# Reshaping a minibinder against a MOSC domain protein

Our starting design was a helical minibinder of 83 residues, which sat with its second and third helices against a loop-rich face of a MOSC domain-containing protein from an Acidimicrobiia bacterium. All the structures and binding effects here were computed, and it would take experiments to confirm them.

Target sequence: MAHVTGIHISEDTWPGRPHSVEEVEAIAGQGLVGDRKFGARRQISIVSTEELDEAAAKLGDAIPMGSTRRQITISEGRFTREPGSAIRLGDVVVEVAGDCSPCDEMEESVGPGARAALVQLGGVVGAIVEGGVIRVGDPVEFE

Starting binder: MSERERMRARNRRLRRRSLRLVDELERKGKISSELARRLRAKAERISRRFEEAYEAGEEIEYKAALMHAEDFLDDLERELAKP

Backbone model:
């Protein structure tokens, strides 16, 4: 069964360096409390270790948790990137909005070639439709 | 106009708007001139990525670049709105 393996937040937009936390409050319609994306249109980002392992194989190098600049890391699962599907993180419900595209900051964080390796493997973004606290270890369900 | 052509037009508008917001952030002293230079370069890189994928017919890639452009603009808008 999938579970939350890591939570990473950044307080500042630039340079936006993430650090790990054991829990974070999610506010429906807003985002994760204390994170630079709070209030953004793309409220939460989620990446899967299963997809990251595939990307790491393509890259020929490790992709450390937290280097992806995604807020929530889950242990397993492959995302559908079509809008409208849901992911439950403990009591929190996220409606998927789409793919979380790799960017220059991700490549700077992970290393050369990471952007290409993470195409369609770098997770999803979504909106929080039911809020609560997300904790490392929480069960994850794809709905 | 086709959906593909609408996306190209949107990419161009997002680039222009992002550059204007970076200029505004710099003018108001909310970012340094060095950061402003880096952010202008980022706006140009995102737009170039879109155009290259668009010319190559790589729909997943240019849609991804468009989403990145929208996310970048959202960051700029939120930073500009801060007191």
């Amino acid at each position: 069964m999938a579970h939350v393996t890591g939570i990473h937040i950044s307080e500042d937009t630039w340079p936006g360096r993430p650090h790990s936390v054991e829990e974070v409050e999610a506010i429906a319609g807003q985002g994760l409390v204390g994170d630079r994306k709070f209030g953004a249109r793309r409220q939460i980002s989620i990446v899967s270790t299963e997809e990251l392992d595939e990307a790491a194989a393509k890259l020929g190098d490790a992709i450390p948790m937290g280097s992806t600049r995604r807020q929530i890391t889950i242990s397993e699962g492959r995302f559908t990137r079509e809008p409208g599907s849901a992911i439950r993180l403990g009591d929190v419900v996220v409606e998927v909005a789409g793919d979380c595209s790799p960017c220059d900051e991700m490549e700077e964080s992970v290393g050369p070639g990471a952007r290409a390796a993470l195409v369609q493997l770098g997770g999803v973004v979504g909106a929080i439709v039911e809020g609560g606290v997300i904790r490392v270890g929480d069960p994850v369900e794809f709905e | 106009m086709s959906e593909r052509e609408r996306m190209r037009a949107r990419n161009r508008r997002l680039r222009r708007r992002s550059l204007r917001l970076v200029d505004e952030l710099e003018r108001k002293g909310k970012i340094s001139s060095e950061l402003a230079r880096r952010l202008r370069a980022k706006a140009e890189r995102i737009s170039r990525r879109f155009e290259e994928a668009y010319e190559a017919g790589e729909e997943i890639e240019y849609k991804a670049a468009l989403m990145h452009a929208e996310d970048f603009l959202d960051d700029l808008e939120r930073e500009l709105a801060k007191p």

At one end of the interface, the binder's I31, L35, L39, L76 and E79 gathered around target W14. Along helix 3, binder D71 and D75 paired with a basic patch formed by target R36, K37 and R42. Helix 2 ran the charges the other way, with binder K42 and R45 meeting target E105 and D104.

Every change was made to the binder, and each round was compared with the best design so far, which we'll call the reference.

## Round 1: A64G+M67E

Following A64G+M67E, predicted affinity increased over the starting design. Methionine 67 had only grazed target R42 and D99, whereas glutamate formed a salt bridge with that arginine. Position 64 stayed at the edge of target S101. The charge pair was a tempting explanation, but the changes came together, and both went into the new reference.

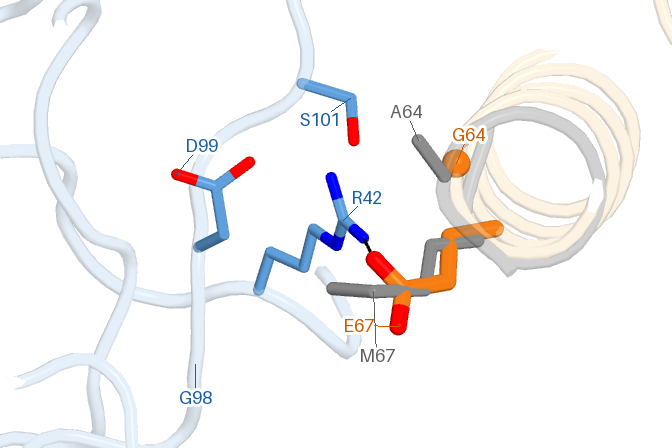
A64G+M67E near target R42, D99 and S101, with old side chains in gray, new ones in orange and target residues in blue. Here and below, any dashes link polar atoms that lie close in one sampled model; the text counts only contacts that most of the models share.

## Round 2: K42T+E79K

K42T+E79K was a large loss for predicted binding. The short threonine gave up the salt bridge to target E105, while lysine 79 stayed against target W14 but lost the hydrogen bond to target T13. Salt bridges along helix 3 shifted too. We kept the reference.

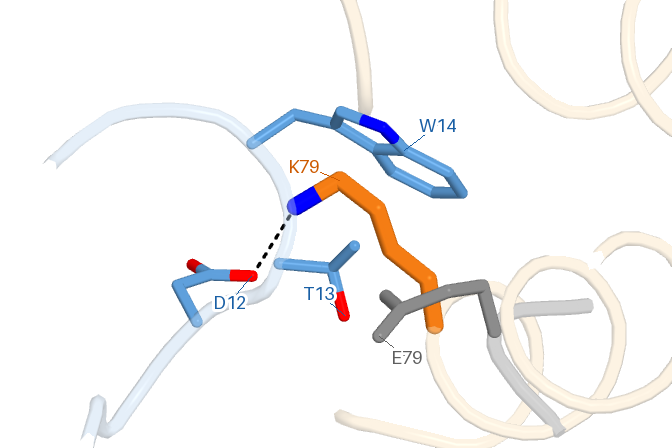
E79K beside target D12, T13 and W14.

## Round 3: R45K+E67V

Under R45K+E67V, modelled binding was worse. Lysine 45 preserved the salt bridge to target D104, but valine 67 could make none with target R42, and binder I31 slipped off target W14. Either change might have carried the cost, and neither was kept.

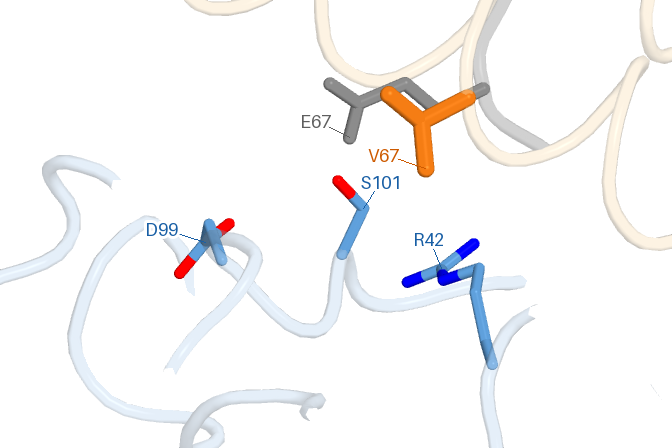
E67V near target R42, D99 and S101.

## Round 4: E70W+D71W

After E70W+D71W, the binder was predicted to hold on far more loosely than the reference. Position 70 had lacked a steady partner, and D71 had paired with target K37. The tryptophans lay against target R41 and R42, but bulky rings were probably a poor trade for negative charge beside so basic a patch. The pair was dropped.

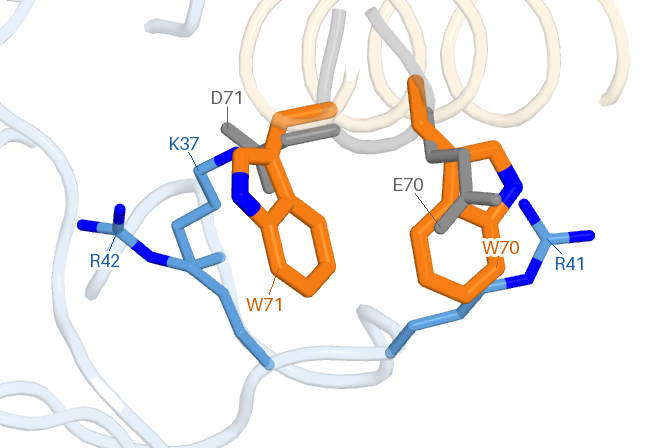
E70W+D71W with target K37, R41 and R42.

## Round 5: L39Q+E79M

Computed affinity decreased following L39Q+E79M. Glutamine 39 still touched target W14, though with a more polar side chain than leucine. Methionine 79 lost the glutamate's hold on both target T13 and W14. A looser fit around that loop seemed the likely cause, and the reference stood.

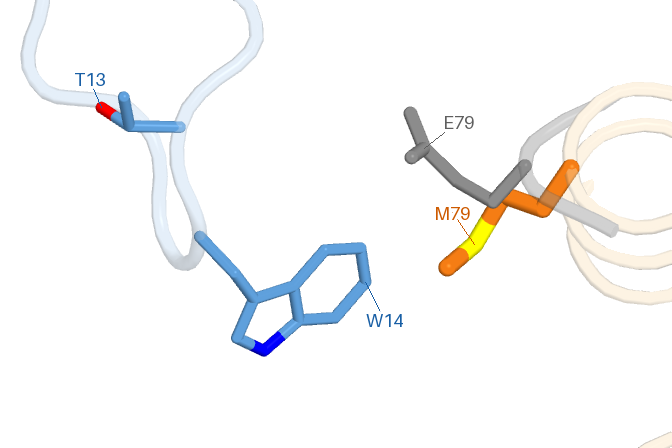
E79M beside target T13 and W14.

## Round 6: E67P

E67P was roughly binding-neutral in the prediction, although proline often strains a helix. The salt bridge to target R42 disappeared, along with some contacts elsewhere, while binder H68 gained hydrogen bonding to target S101. That may have compensated, so the bridge looked replaceable. The reference retained E67.

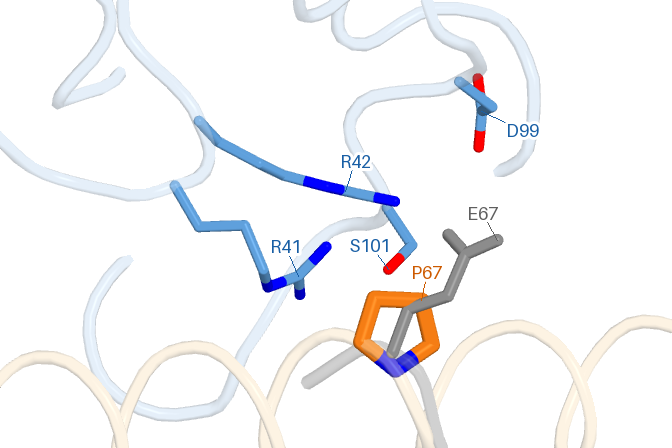
E67P near target R41, R42 and S101.

## Round 7: D71K+L76K

Under D71K+L76K, predicted binding was far worse. D71 had paired with target K37, and L76 had rested against target W14. The variant could not be placed reliably, so we had no new contacts to read. Charge repulsion and the loss of a hydrophobic partner were both plausible, and we left both lysines behind.

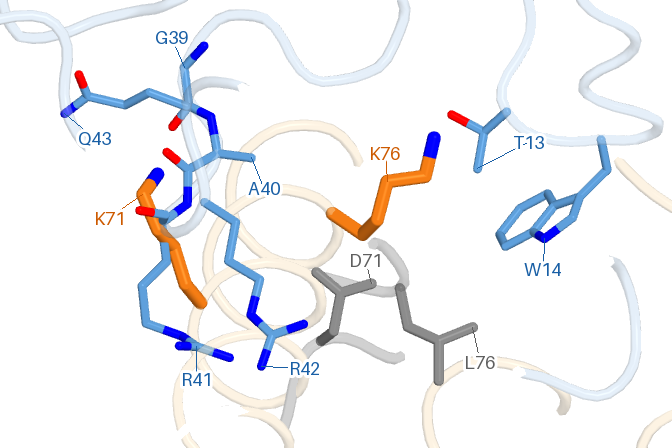
D71K+L76K laid onto the earlier design's pose, near target T13, W14, R41 and R42.

## Round 8: E61K+R78Q

After E61K+R78Q, the binder's modelled grip was looser than the reference's. Reversing the charge at 61 removed a salt bridge to target R115. Glutamine 78 still bonded to the backbone of target R36 and took a positive charge away from target K37, but binder D74 lost its bond to the backbone of target R41. Any relief was apparently outweighed, and neither change stayed.

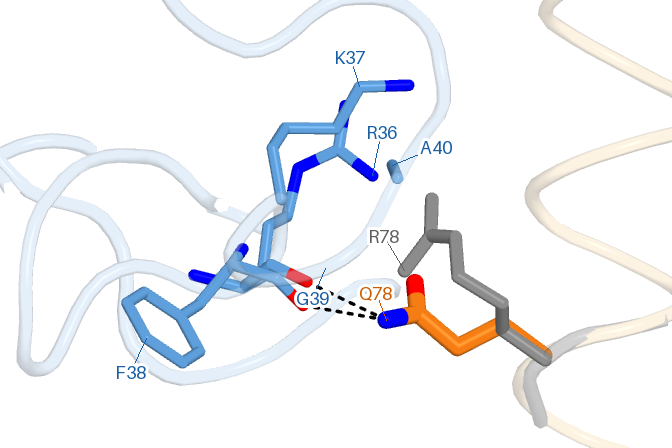
R78Q along the target loop from R36 to A40.

## Round 9: L39K+E70R

Predicted affinity fell sharply following L39K+E70R. Lysine 39 lost the leucine's contact with target W14, and position 70, previously free, now pressed a positive charge against target R41. Both looked like poor chemical matches, though we couldn't separate their effects. The reference was unchanged.

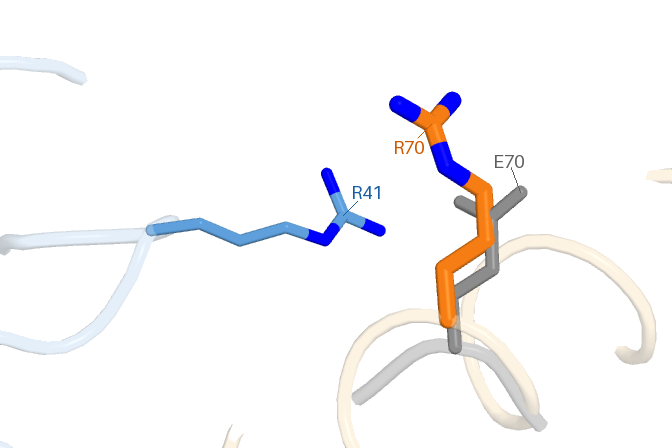
E70R beside target R41.

## Round 10: R78M+E79T

R78M+E79T was a loss for computed binding. Methionine 78 stayed against target A40 but could not repeat the arginine's hydrogen bond to the backbone of target R36. Threonine 79 hydrogen-bonded to target W14 in place of T13. The original polar contacts may have anchored these loops better, and they remained in the reference.

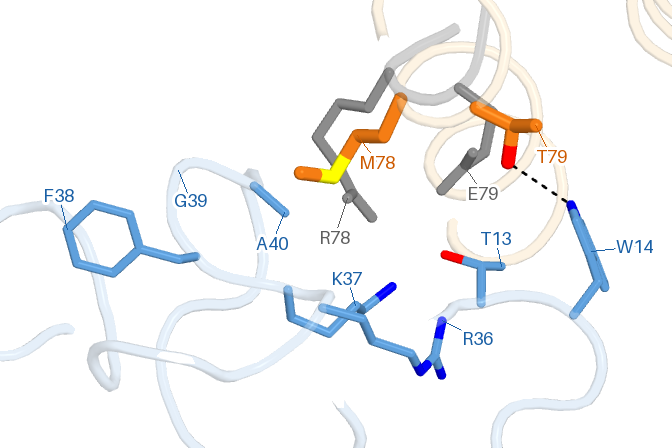
R78M+E79T with target T13, W14, R36 and A40.

## Round 11: R49D

Under R49D, binding was predicted to be worse. Arginine 49 on helix 2 had lain against target R115 despite their like charges, and aspartate turned that encounter into a salt bridge. The contacts did not readily explain the loss. Perhaps the longer side chain's packing mattered more than its charge. Arginine stayed.

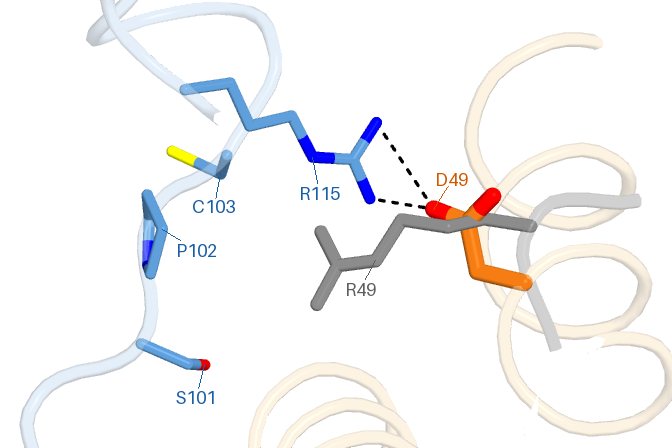
R49D near target C103 and R115.

## Round 12: R45Y+E61F

After R45Y+E61F, the binder was expected to hold on much more loosely than the reference. Salt bridges to target D104 and R115 gave way to aromatic contacts: tyrosine 45 hydrogen-bonded to target D104, and phenylalanine 61 leaned on target R115 and V119. The rings apparently could not make up for the charge pairs, and both were discarded.

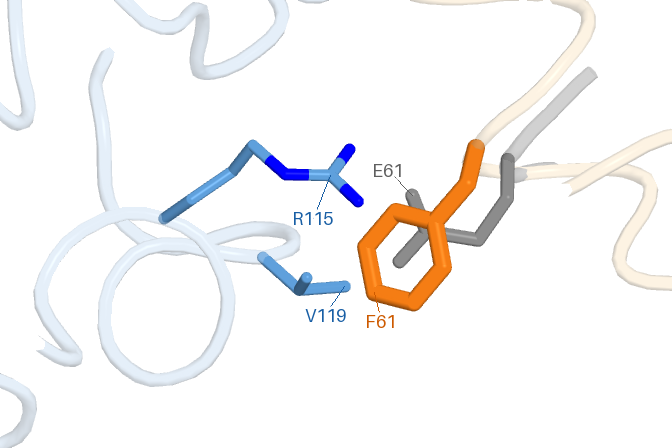
E61F beside target R115 and V119.

## Round 13: E79K

With E79K alone, predicted affinity decreased. Again the lysine touched target W14 but lost target T13, and binder D71 switched from target K37 to R41. This isolated a preference for glutamate over lysine, so E79 stayed. The milder loss compared with round 2 suggested that K42T had done harm of its own there.

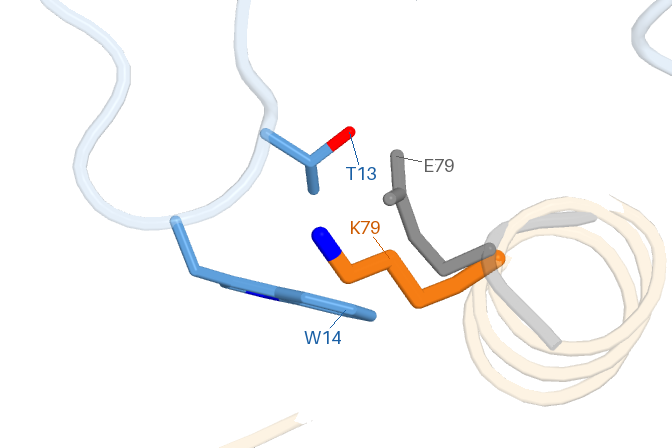
E79K next to target T13 and W14.

## Round 14: A65W+E67N

A65W+E67N was a gain for predicted binding. Alanine 65 had made no lasting contact, whereas tryptophan reached target R115. Asparagine 67 exchanged the salt bridge with target R42 for a hydrogen bond and close packing, and binder H68 gained bonds to the backbone of target S101 and P102. A closer fit along this loop may have outweighed contacts lost elsewhere. Both changes joined G64 in the new reference.

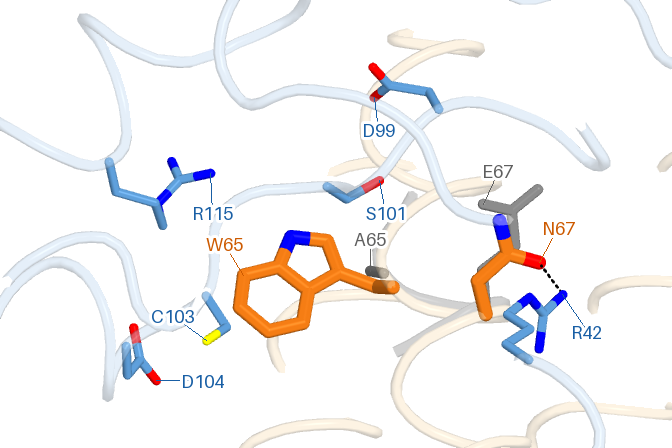
A65W+E67N among target R42, S101, C103 and R115.

## Round 15: G64A+H68N

Under G64A+H68N, modelled binding was essentially unaffected. Alanine 64, like glycine, only brushed the target. Asparagine 68 reproduced the histidine's bonds to the backbone of target S101 and P102 and its contact with target C103, which probably explained the tolerance. The reference kept G64 and H68.

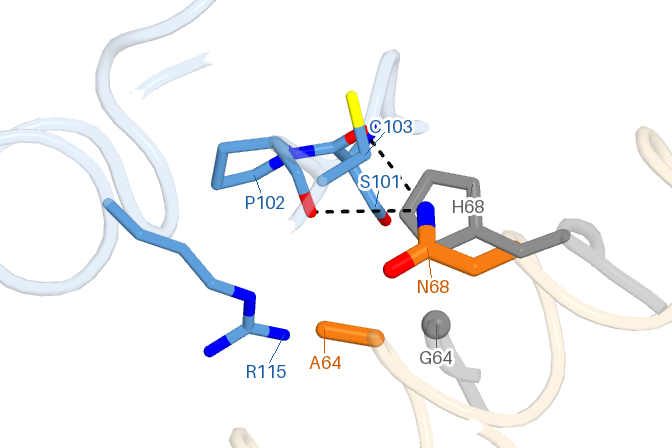
G64A+H68N near target S101, P102, C103 and R115.

## Round 16: R49Y

After R49Y, the binder was predicted to hold on more tightly than the reference. By now arginine 49 had a salt bridge to target D104, but it still sat near the positive target R115. Tyrosine hydrogen-bonded to that aspartate and lay against both residues. Meanwhile binder I60 met target R81 and D99, and binder W65 left target R115.

Taken with R49D, this suggested that the position rewarded a side chain large enough to pack, ideally without a competing charge. Y49 entered the reference.

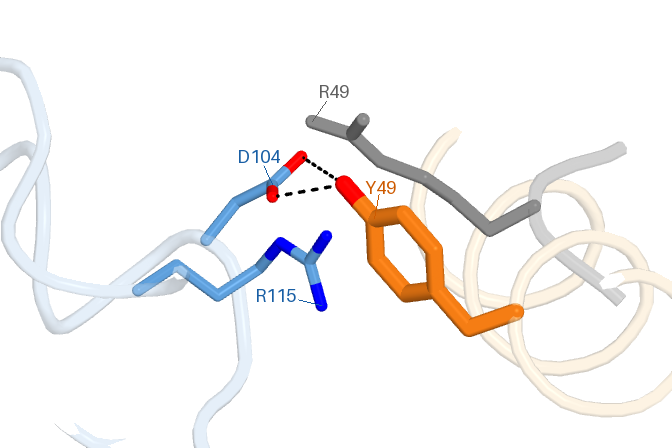
R49Y with target D104 and R115.

## Round 17: L35Q+W65D

Computed affinity decreased following L35Q+W65D. Glutamine 35 lost the leucine's contact with target W14. Tryptophan 65 had settled across target S101, P102 and C103, where aspartate offered only a hydrogen bond to the serine. Lost packing at either site could have been responsible, and neither change was kept.

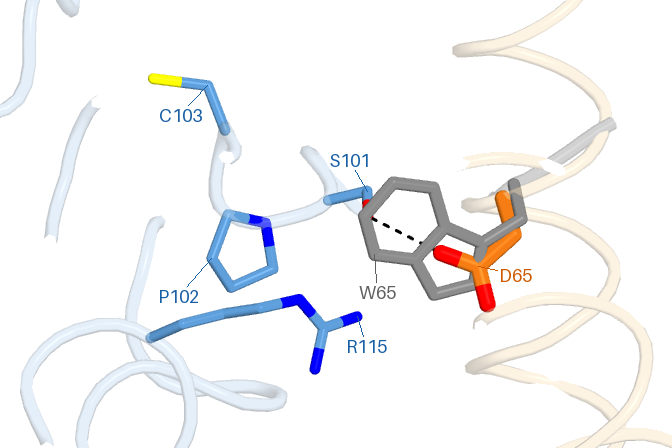
W65D near target S101, P102 and C103.

## The final design: A64G+A65W+M67N+R49Y

The best design came from round 16, and its predicted binding was far better than the start's, with a confidently modelled interface.

Final binder: MSERERMRARNRRLRRRSLRLVDELERKGKISSELARRLRAKAERISRYFEEAYEAGEEIEYKGWLNHAEDFLDDLERELAKP

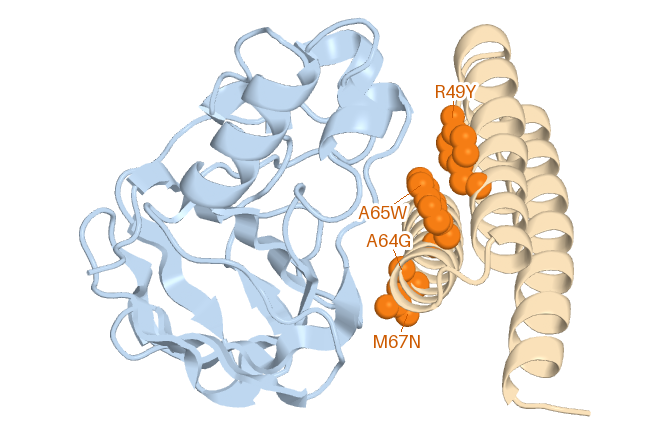
The whole final complex, with the target in pale blue, the binder in pale orange and side chains that differ from the start as orange spheres.

So what did this target want from a binder? Around target W14, the predictions favored hydrophobic leucines at binder positions 35, 39 and 76, with glutamate at 79. Facing target R36, K37, R41 and R42, they favored keeping the binder's acidic row of E70, D71, D74 and D75. Opposite target E105 and D104, they favored long, positive side chains at 42 and 45. Most of this evidence came from paired changes, and the case for D74 and D75 rested on contacts alone.

Near the target stretch from S101 to D104, the predictions favored tyrosine at binder position 49, and tryptophan at 65 together with asparagine at 67. Small residues fitted at 64, and either histidine or asparagine appeared to serve at 68. Glutamate remained the supported choice at 61.

They argued against positive or bulky replacements in the acidic row, polar replacements for the leucines around target W14, and a short acid at 49, even one that made a salt bridge.